A binder for this site on MraZ, a transcriptional regulator from Fibrobacteraceae, faced two chemical demands at once. It had to cover a patch of aromatic and aliphatic side chains, and it had to accommodate the arginines and lysines around that patch, whose charges are costly to remove from water.

The target sequence was: MELNAFIGNAKTAIDEKGRSSFPREFRRLLSEEESSSLILAYGSRDSLILFTLEEYRKFIAKIESRPQTSKNVRFNRMFKANSHYVSLDGQNRILLSKNDIAYAKLDGEVLYVARSGKSAELWNPSIYNEKFGFNTEEDFNEFDAGFFDDEPSGDVDENR

The starting design, an 83-residue minibinder, was: SEDFTPEQRRQYDEVAAFLAEGKIPSVMYFIFIAIVDSDGSERERRFWRAVIRMAIARLREDFGDTPEGRQAIADLEERLAEL

Structure prediction before any mutation:
Amino acid sequence: MELNAFIGNAKTAIDEKGRSSFPREFRRLLSEEESSSLILAYGSRDSLILFTLEEYRKFIAKIESRPQTSKNVRFNRMFKANSHYVSLDGQNRILLSKNDIAYAKLDGEVLYVARSGKSAELWNPSIYNEKFGFNTEEDFNEFDAGFFDDEPSGDVDENR
Amino acid sequence: SEDFTPEQRRQYDEVAAFLAEGKIPSVMYFIFIAIVDSDGSERERRFWRAVIRMAIARLREDFGDTPEGRQAIADLEERLAEL
Repeated sequence: MELNAFIGNAKTAIDEKGRSSFPREFRRLLSEEESSSLILAYGSRDSLILFTLEEYRKFIAKIESRPQTSKNVRFNRMFKANSHYVSLDGQNRILLSKNDIAYAKLDGEVLYVARSGKSAELWNPSIYNEKFGFNTEEDFNEFDAGFFDDEPSGDVDENR
Repeated sequence: SEDFTPEQRRQYDEVAAFLAEGKIPSVMYFIFIAIVDSDGSERERRFWRAVIRMAIARLREDFGDTPEGRQAIADLEERLAEL
């Protein structure tokens, strides 16, 4: 049975009108119906989440399965208010609104990152790398010291 | 060292940084999304408990005198009890 989920990532350009090419590897998994009923929502921070309608329904169901406290009701309403339908056009592109671009701080490029099922996160590539990559010597040295040091001697207390 | 992955450590520090910038509603929004999206494993629960405890401490220190800060603390305490 074939995996029915997005995997990997892809960086694409955003044109002057806010259109972004959709990754070919993700497109292959979408039916025509799915490609015409995608949903884009504000993600956790400086990111957007792209869903098929079915994945969006699952996510909303997770939200609605929590206790119906006033805070959870407010979050559900805010999440839905920050969601909108998008579709792939005839050139397999999606239109990012000005609000989408501002929220995710997109600047001419977008990185699509597979999430769960047929959903993906959309990120400014530089912000994504800053948060999740080794893009400075300090970050690399910190990771290297913790990850590659299998001898407990001396490494935690002084760098000369 | 922590049990947390490098990605988790960066998420932790990012929440701290944005709280320092006073972006309380945005942080509350993304913490809730992240918890809803988590796999529910004990490792993920331990991580989000750590993030939430840190957020409460920072809010008490920096925003405890404001209605926004007090409400955020109360909401996070409820969230913590749910994990």

The binder's second helix lay across the nonpolar patch, while its first and fourth helices met the charged surroundings. Each variant was made from the best design up to that point, called the parent sequence, and compared with it. All structures and outcomes were computed, and none was confirmed by experiment.

The first replacement, Asp75→Gln, altered a residue of the fourth helix that touched target Lys71 and formed a salt bridge with target Arg74. The variant was a poorer predicted binder, and it could not be placed on the target with confidence. Glutamine can form hydrogen bonds but has no charge, so loss of the ion pair was a likely cause.

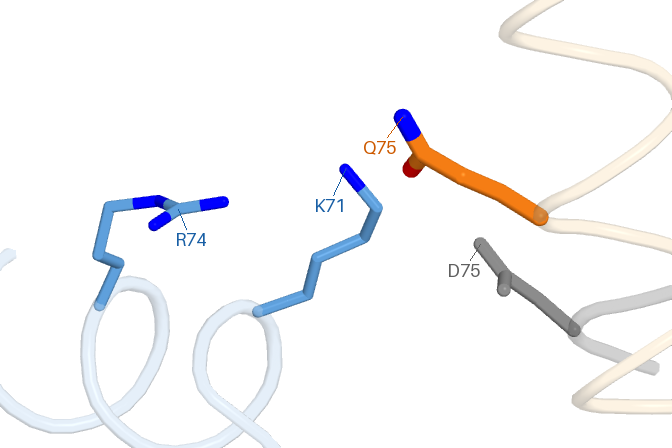
Asp75→Gln is shown near target Lys71 and Arg74, with the old side chain in gray, the new one in orange and target residues in blue. Throughout, dashed lines are the polar contacts of just the one model drawn; the discussion ignores those that don't recur across predictions.

In the second helix, Phe32→Asn removed a ring that rested against target Ile63, Arg66, Asn72 and Phe75. This replacement was expected to enhance affinity and became part of the parent sequence. Asparagine kept only the contact with target Phe75. Elsewhere, binder Glu78 settled against target Lys71, and binder Arg10 lost its salt bridge to target Asp139. A small amide may have suited this partly polar spot better than a bulky ring, even though it touched less of the target.

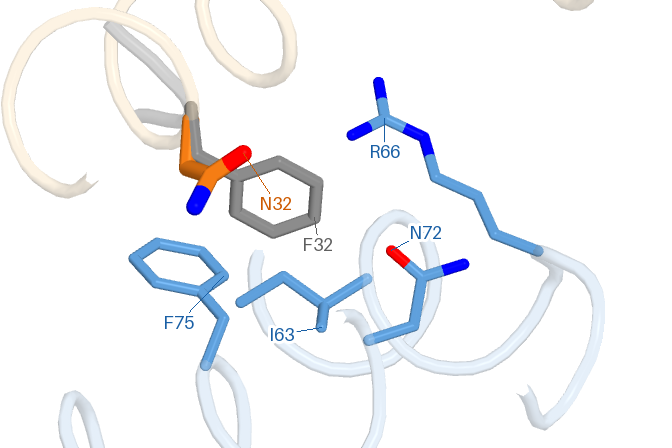
Phe32→Asn is shown among target Ile63, Arg66, Asn72 and Phe75.

Tyr29→Trp enlarged an aromatic residue of the same helix that lay against target Tyr42, Gly43, Phe75 and Met78 and hydrogen-bonded to the backbone of that tyrosine. The result was a better predicted binder, and the tryptophan was carried forward. It touched target Tyr42, Phe75, Met78 and Phe79 and bonded to the backbone of target Gly43. The binder also shifted, bringing its Glu82 to target Pro67 and Asn72. The indole probably covered the nonpolar patch more fully while still offering a hydrogen-bond donor.

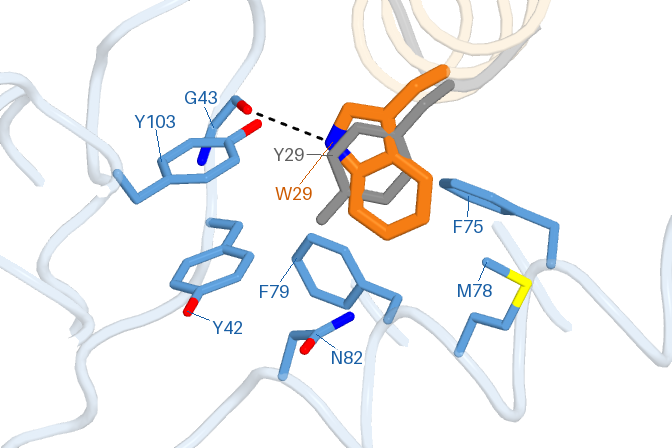
Tyr29→Trp is shown with target residues including Tyr42, Gly43, Phe75, Met78 and Phe79.

Farther along the second helix, Asp37→Leu replaced the salt-bridge partner of target Arg115. Predicted affinity fell sharply, and no reliable model of the complex emerged. Leucine resembles aspartate in its branched shape but cannot pair with arginine, which suggested that the charge mattered here.

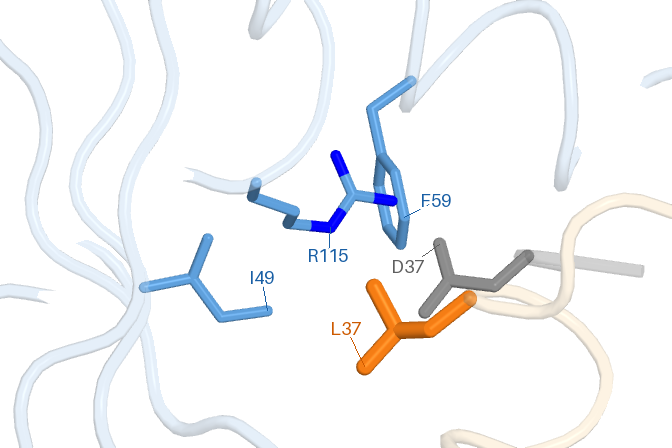
Asp37→Leu is shown beside target Ile49, Phe59 and Arg115.

Asn32→Leu exchanged the amide that touched target Phe75 for a hydrocarbon of similar size. This variant was a much poorer predicted binder. Its position on the target was uncertain, so no new contacts could be assigned. Despite the neighboring aromatic ring, the position appeared to prefer a polar group, in keeping with the earlier comparison against phenylalanine.

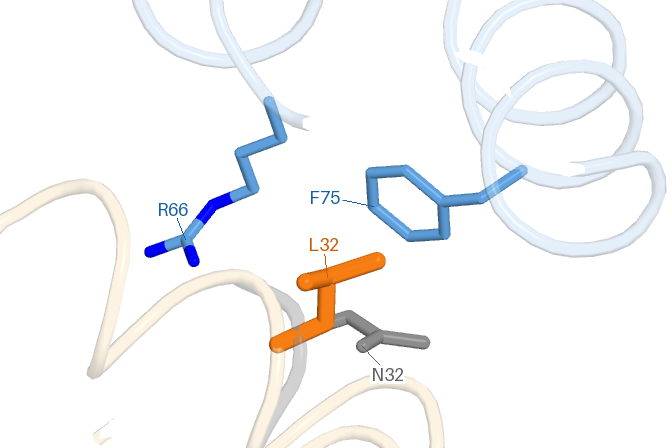
Asn32→Leu is shown with target Arg66 and Phe75.

With Asp37→Tyr, a phenol took the place of the carboxylate paired with target Arg115. The replacement was expected to reduce affinity greatly, and it left the binding geometry unresolved. Although tyrosine can stack against arginine, a large neutral ring was apparently no substitute for the compact acid.

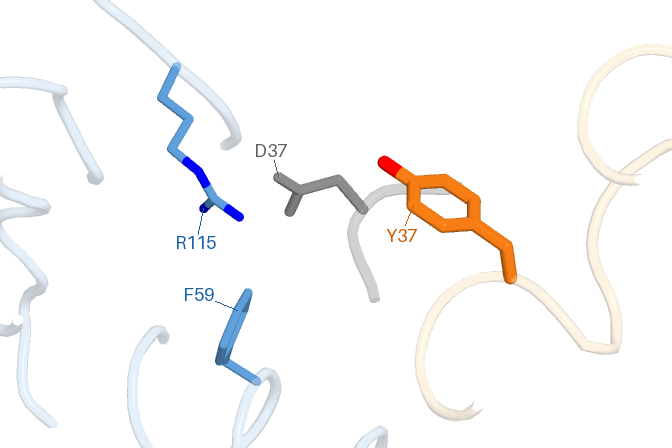
Asp37→Tyr is laid onto the pose of the parent sequence, near target Phe59 and Arg115.

Trp29→Val put a small branched side chain where the indole had touched target Tyr42, Phe75, Met78 and Phe79 and bonded to the backbone of target Gly43. A far poorer predicted binder resulted, with no dependable placement on the target. Valine presumably could not span the patch, and it lacked the side-chain donor that tyrosine and tryptophan had both supplied.

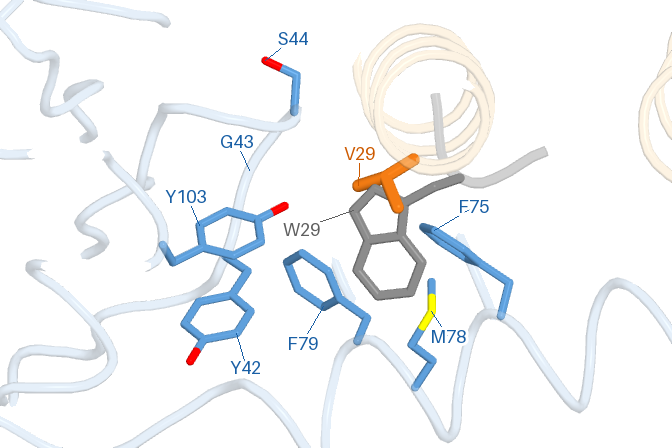
Trp29→Val is shown with target residues including Tyr42, Gly43, Phe75, Met78 and Phe79.

In the fourth helix, Glu78→His changed a residue that lay along target Lys71 and formed a salt bridge with it. A large reduction in affinity was predicted. The modelled complex was too uncertain to show what histidine touched, but its shorter, mostly neutral side chain would probably have been a weak partner for lysine.

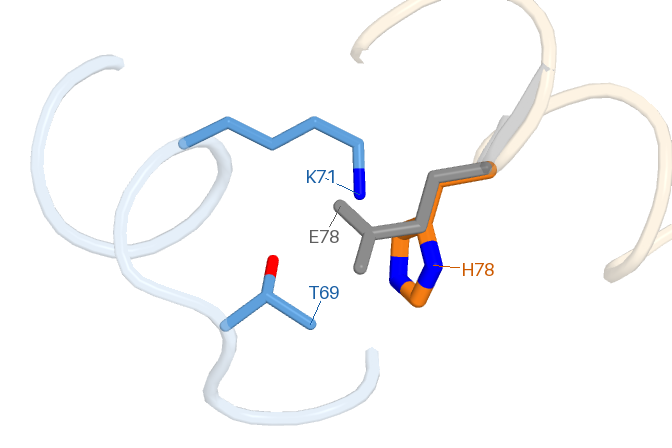
Glu78→His is laid onto the pose of the parent sequence, beside target Thr69 and Lys71.

Asn32→Gln added one methylene group to the side chain in contact with target Phe75. The variant was a markedly poorer predicted binder. Glutamine still touched that ring, but the fourth helix lost the salt bridge from its Asp75 to target Arg74. Binder Glu78 and Arg79 also ceased to rest on target Lys71, and the arginine now met target Arg66. The longer amide may have disturbed the neighboring fit, implying that length mattered at position 32 as well as polarity.

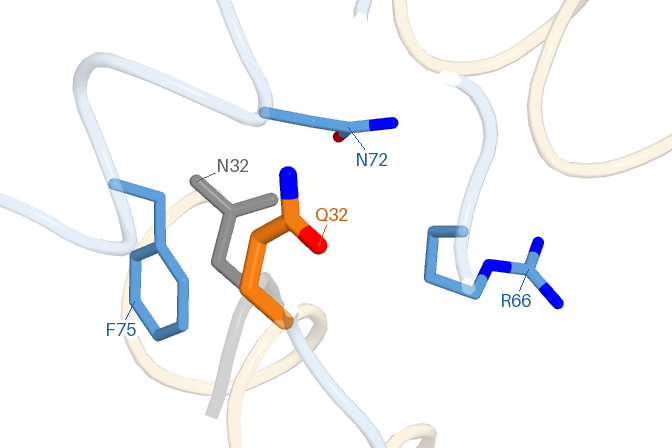
Asn32→Gln is shown among target Arg66, Asn72 and Phe75.

Arg79→Leu replaced a residue of the fourth helix that hydrogen-bonded to target Asn72, touched target Lys71, and held its positive charge near both that lysine and target Arg66. This replacement was expected to enhance affinity greatly, and it entered the parent sequence. Leucine kept only the contact with the lysine. In the second helix, Asn32 gained a hydrogen bond to target Arg66, Val36 came against the same arginine, and Trp29 added a bond to the backbone of target Tyr42. Relief of charge repulsion probably outweighed the lost hydrogen bond and allowed a closer fit.

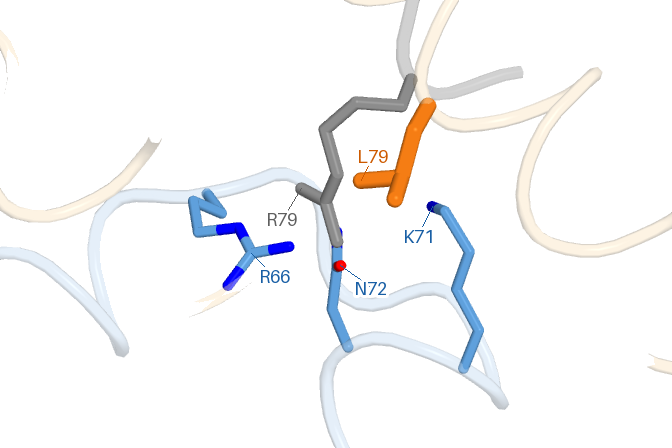
Arg79→Leu is shown with target Arg66, Lys71 and Asn72.

Glu78→Trp substituted an indole for the acid that now touched target Thr69 and Lys71 and paired with the lysine's charge. Predicted affinity dropped steeply. Tryptophan found no consistent partner, and target Lys71 also lost its contact with binder Leu79 and its salt bridge with binder Glu82. Together with the histidine variant, this suggested that the glutamate helped hold the lysine against the fourth helix.

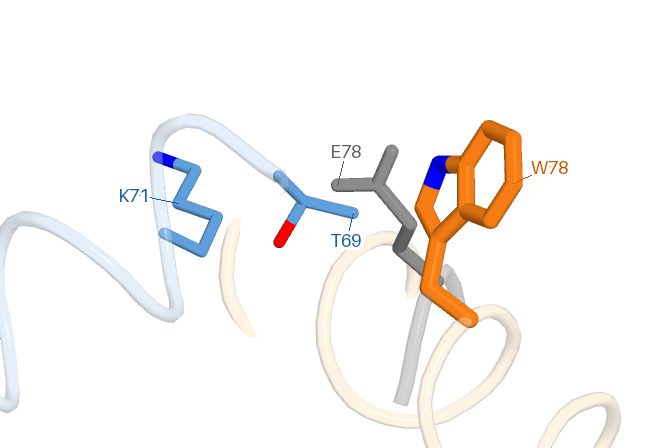
Glu78→Trp is shown beside target Thr69 and Lys71.

One helical turn away, Glu82→Gln neutralized a residue that touched target Pro67, hydrogen-bonded to target Asn72 and formed a salt bridge with target Lys71. The variant was a much poorer predicted binder. Glutamine preserved the first two interactions, but the salt bridge disappeared, and binder Glu78 and Leu79 no longer lay against the lysine. A new ion pair from binder Asp75 to that lysine and a hydrogen bond from binder Glu78 to target Thr69 evidently did not compensate. Because the side chain barely changed shape, charge was the likely explanation.

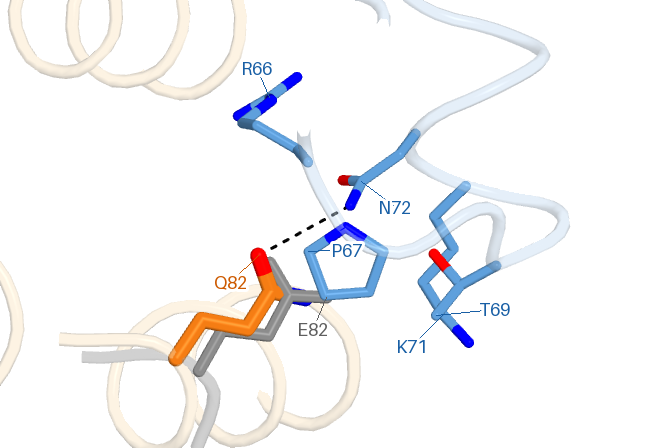
Glu82→Gln is shown with target Arg66, Pro67, Thr69, Lys71 and Asn72.

Asp37→Trp placed the largest aromatic side chain at the site of the salt bridge to target Arg115. It was expected to reduce affinity severely, and no trustworthy arrangement of the two proteins was obtained. Leucine, tyrosine and tryptophan had all fared alike, strengthening the inference that added nonpolar surface could not replace this ion pair.

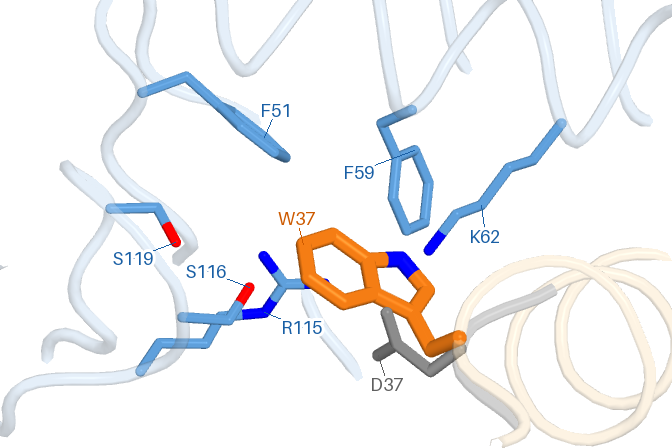
Asp37→Trp is laid onto the pose of the parent sequence, among target residues including Phe51, Phe59, Lys62 and Arg115.

In the first helix, Glu14→Gln removed the charge from a residue that rested on target Arg45 and formed salt bridges with it and with target Lys131. This gave a poorer predicted binder. Glutamine only grazed the lysine, binder Lys23 came near the like charge of target Arg45, and binder Ile33 lost contact with target Phe79. The missing salt bridges most plausibly accounted for the decline.

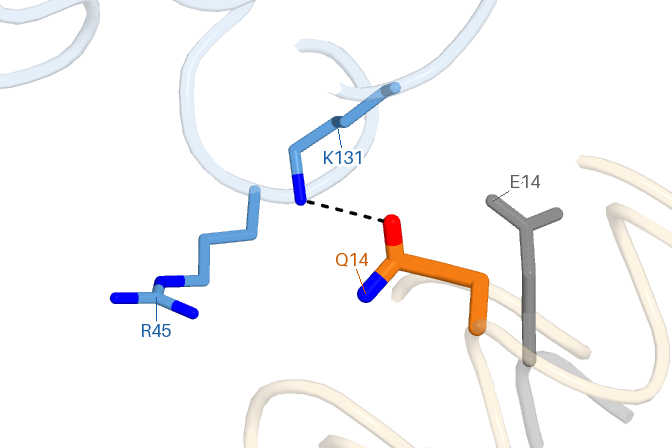
Glu14→Gln is shown with target Arg45 and Lys131.

Glu14→Asp shortened the same partner of target Arg45 and Lys131 while preserving its charge. The replacement was expected to enhance affinity and was retained. Aspartate kept both salt bridges and still rested on the arginine, so the contacts did not explain the gain. A shorter side chain may have given up less freedom of movement on binding.

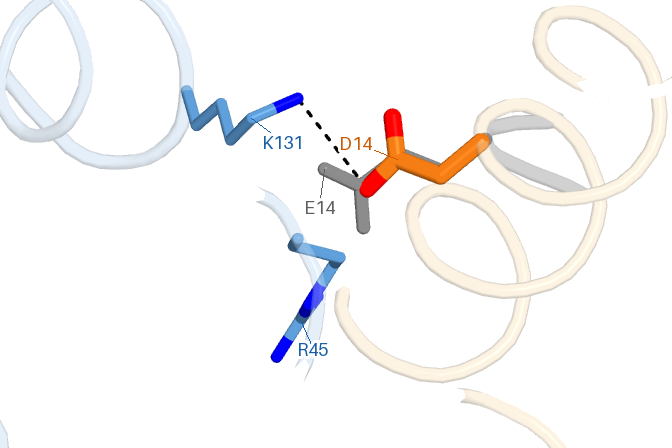
Glu14→Asp is shown with target Arg45 and Lys131.

The best design of the series combined Glu14→Asp, Tyr29→Trp, Phe32→Asn and Arg79→Leu, and it was a far better predicted binder than the starting design, with a confidently modelled interface.

Its sequence was: SEDFTPEQRRQYDDVAAFLAEGKIPSVMWFINIAIVDSDGSERERRFWRAVIRMAIARLREDFGDTPEGRQAIADLEELLAEL

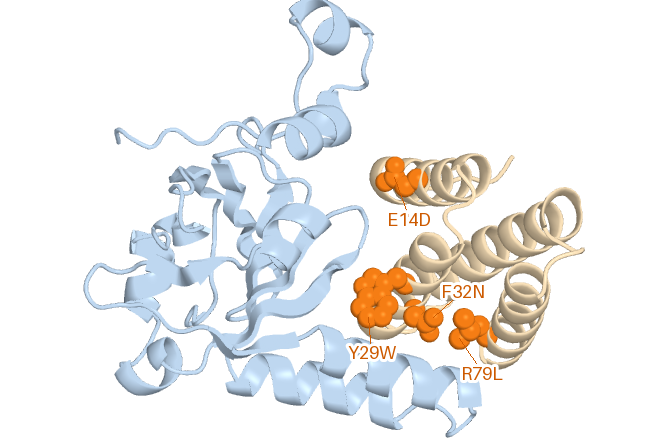
The whole final complex is shown with the target in pale blue, the binder in pale orange and the side chains that differ from the start as orange spheres.

At the center of this site, the predictions favored a large aromatic hydrogen-bond donor at binder position 29, where tryptophan covered target Tyr42, Phe75, Met78 and Phe79. Binder Phe30, Ile33 and Val36 extended the contact surface, although they were never varied. Position 32 was best served by the short, polar asparagine, and position 79 by uncharged leucine in preference to arginine.

Around the center, the predictions favored acids facing the target's positive charges: binder Asp14 toward target Arg45 and Lys131, binder Asp37 toward target Arg115, binder Asp75 toward target Arg74, and binder Glu78 and Glu82 toward target Lys71. The changes to avoid were exchanging those acids for neutral residues, shrinking the ring at position 29, making position 32 longer or nonpolar, and placing a positive charge beside target Arg66 and Lys71.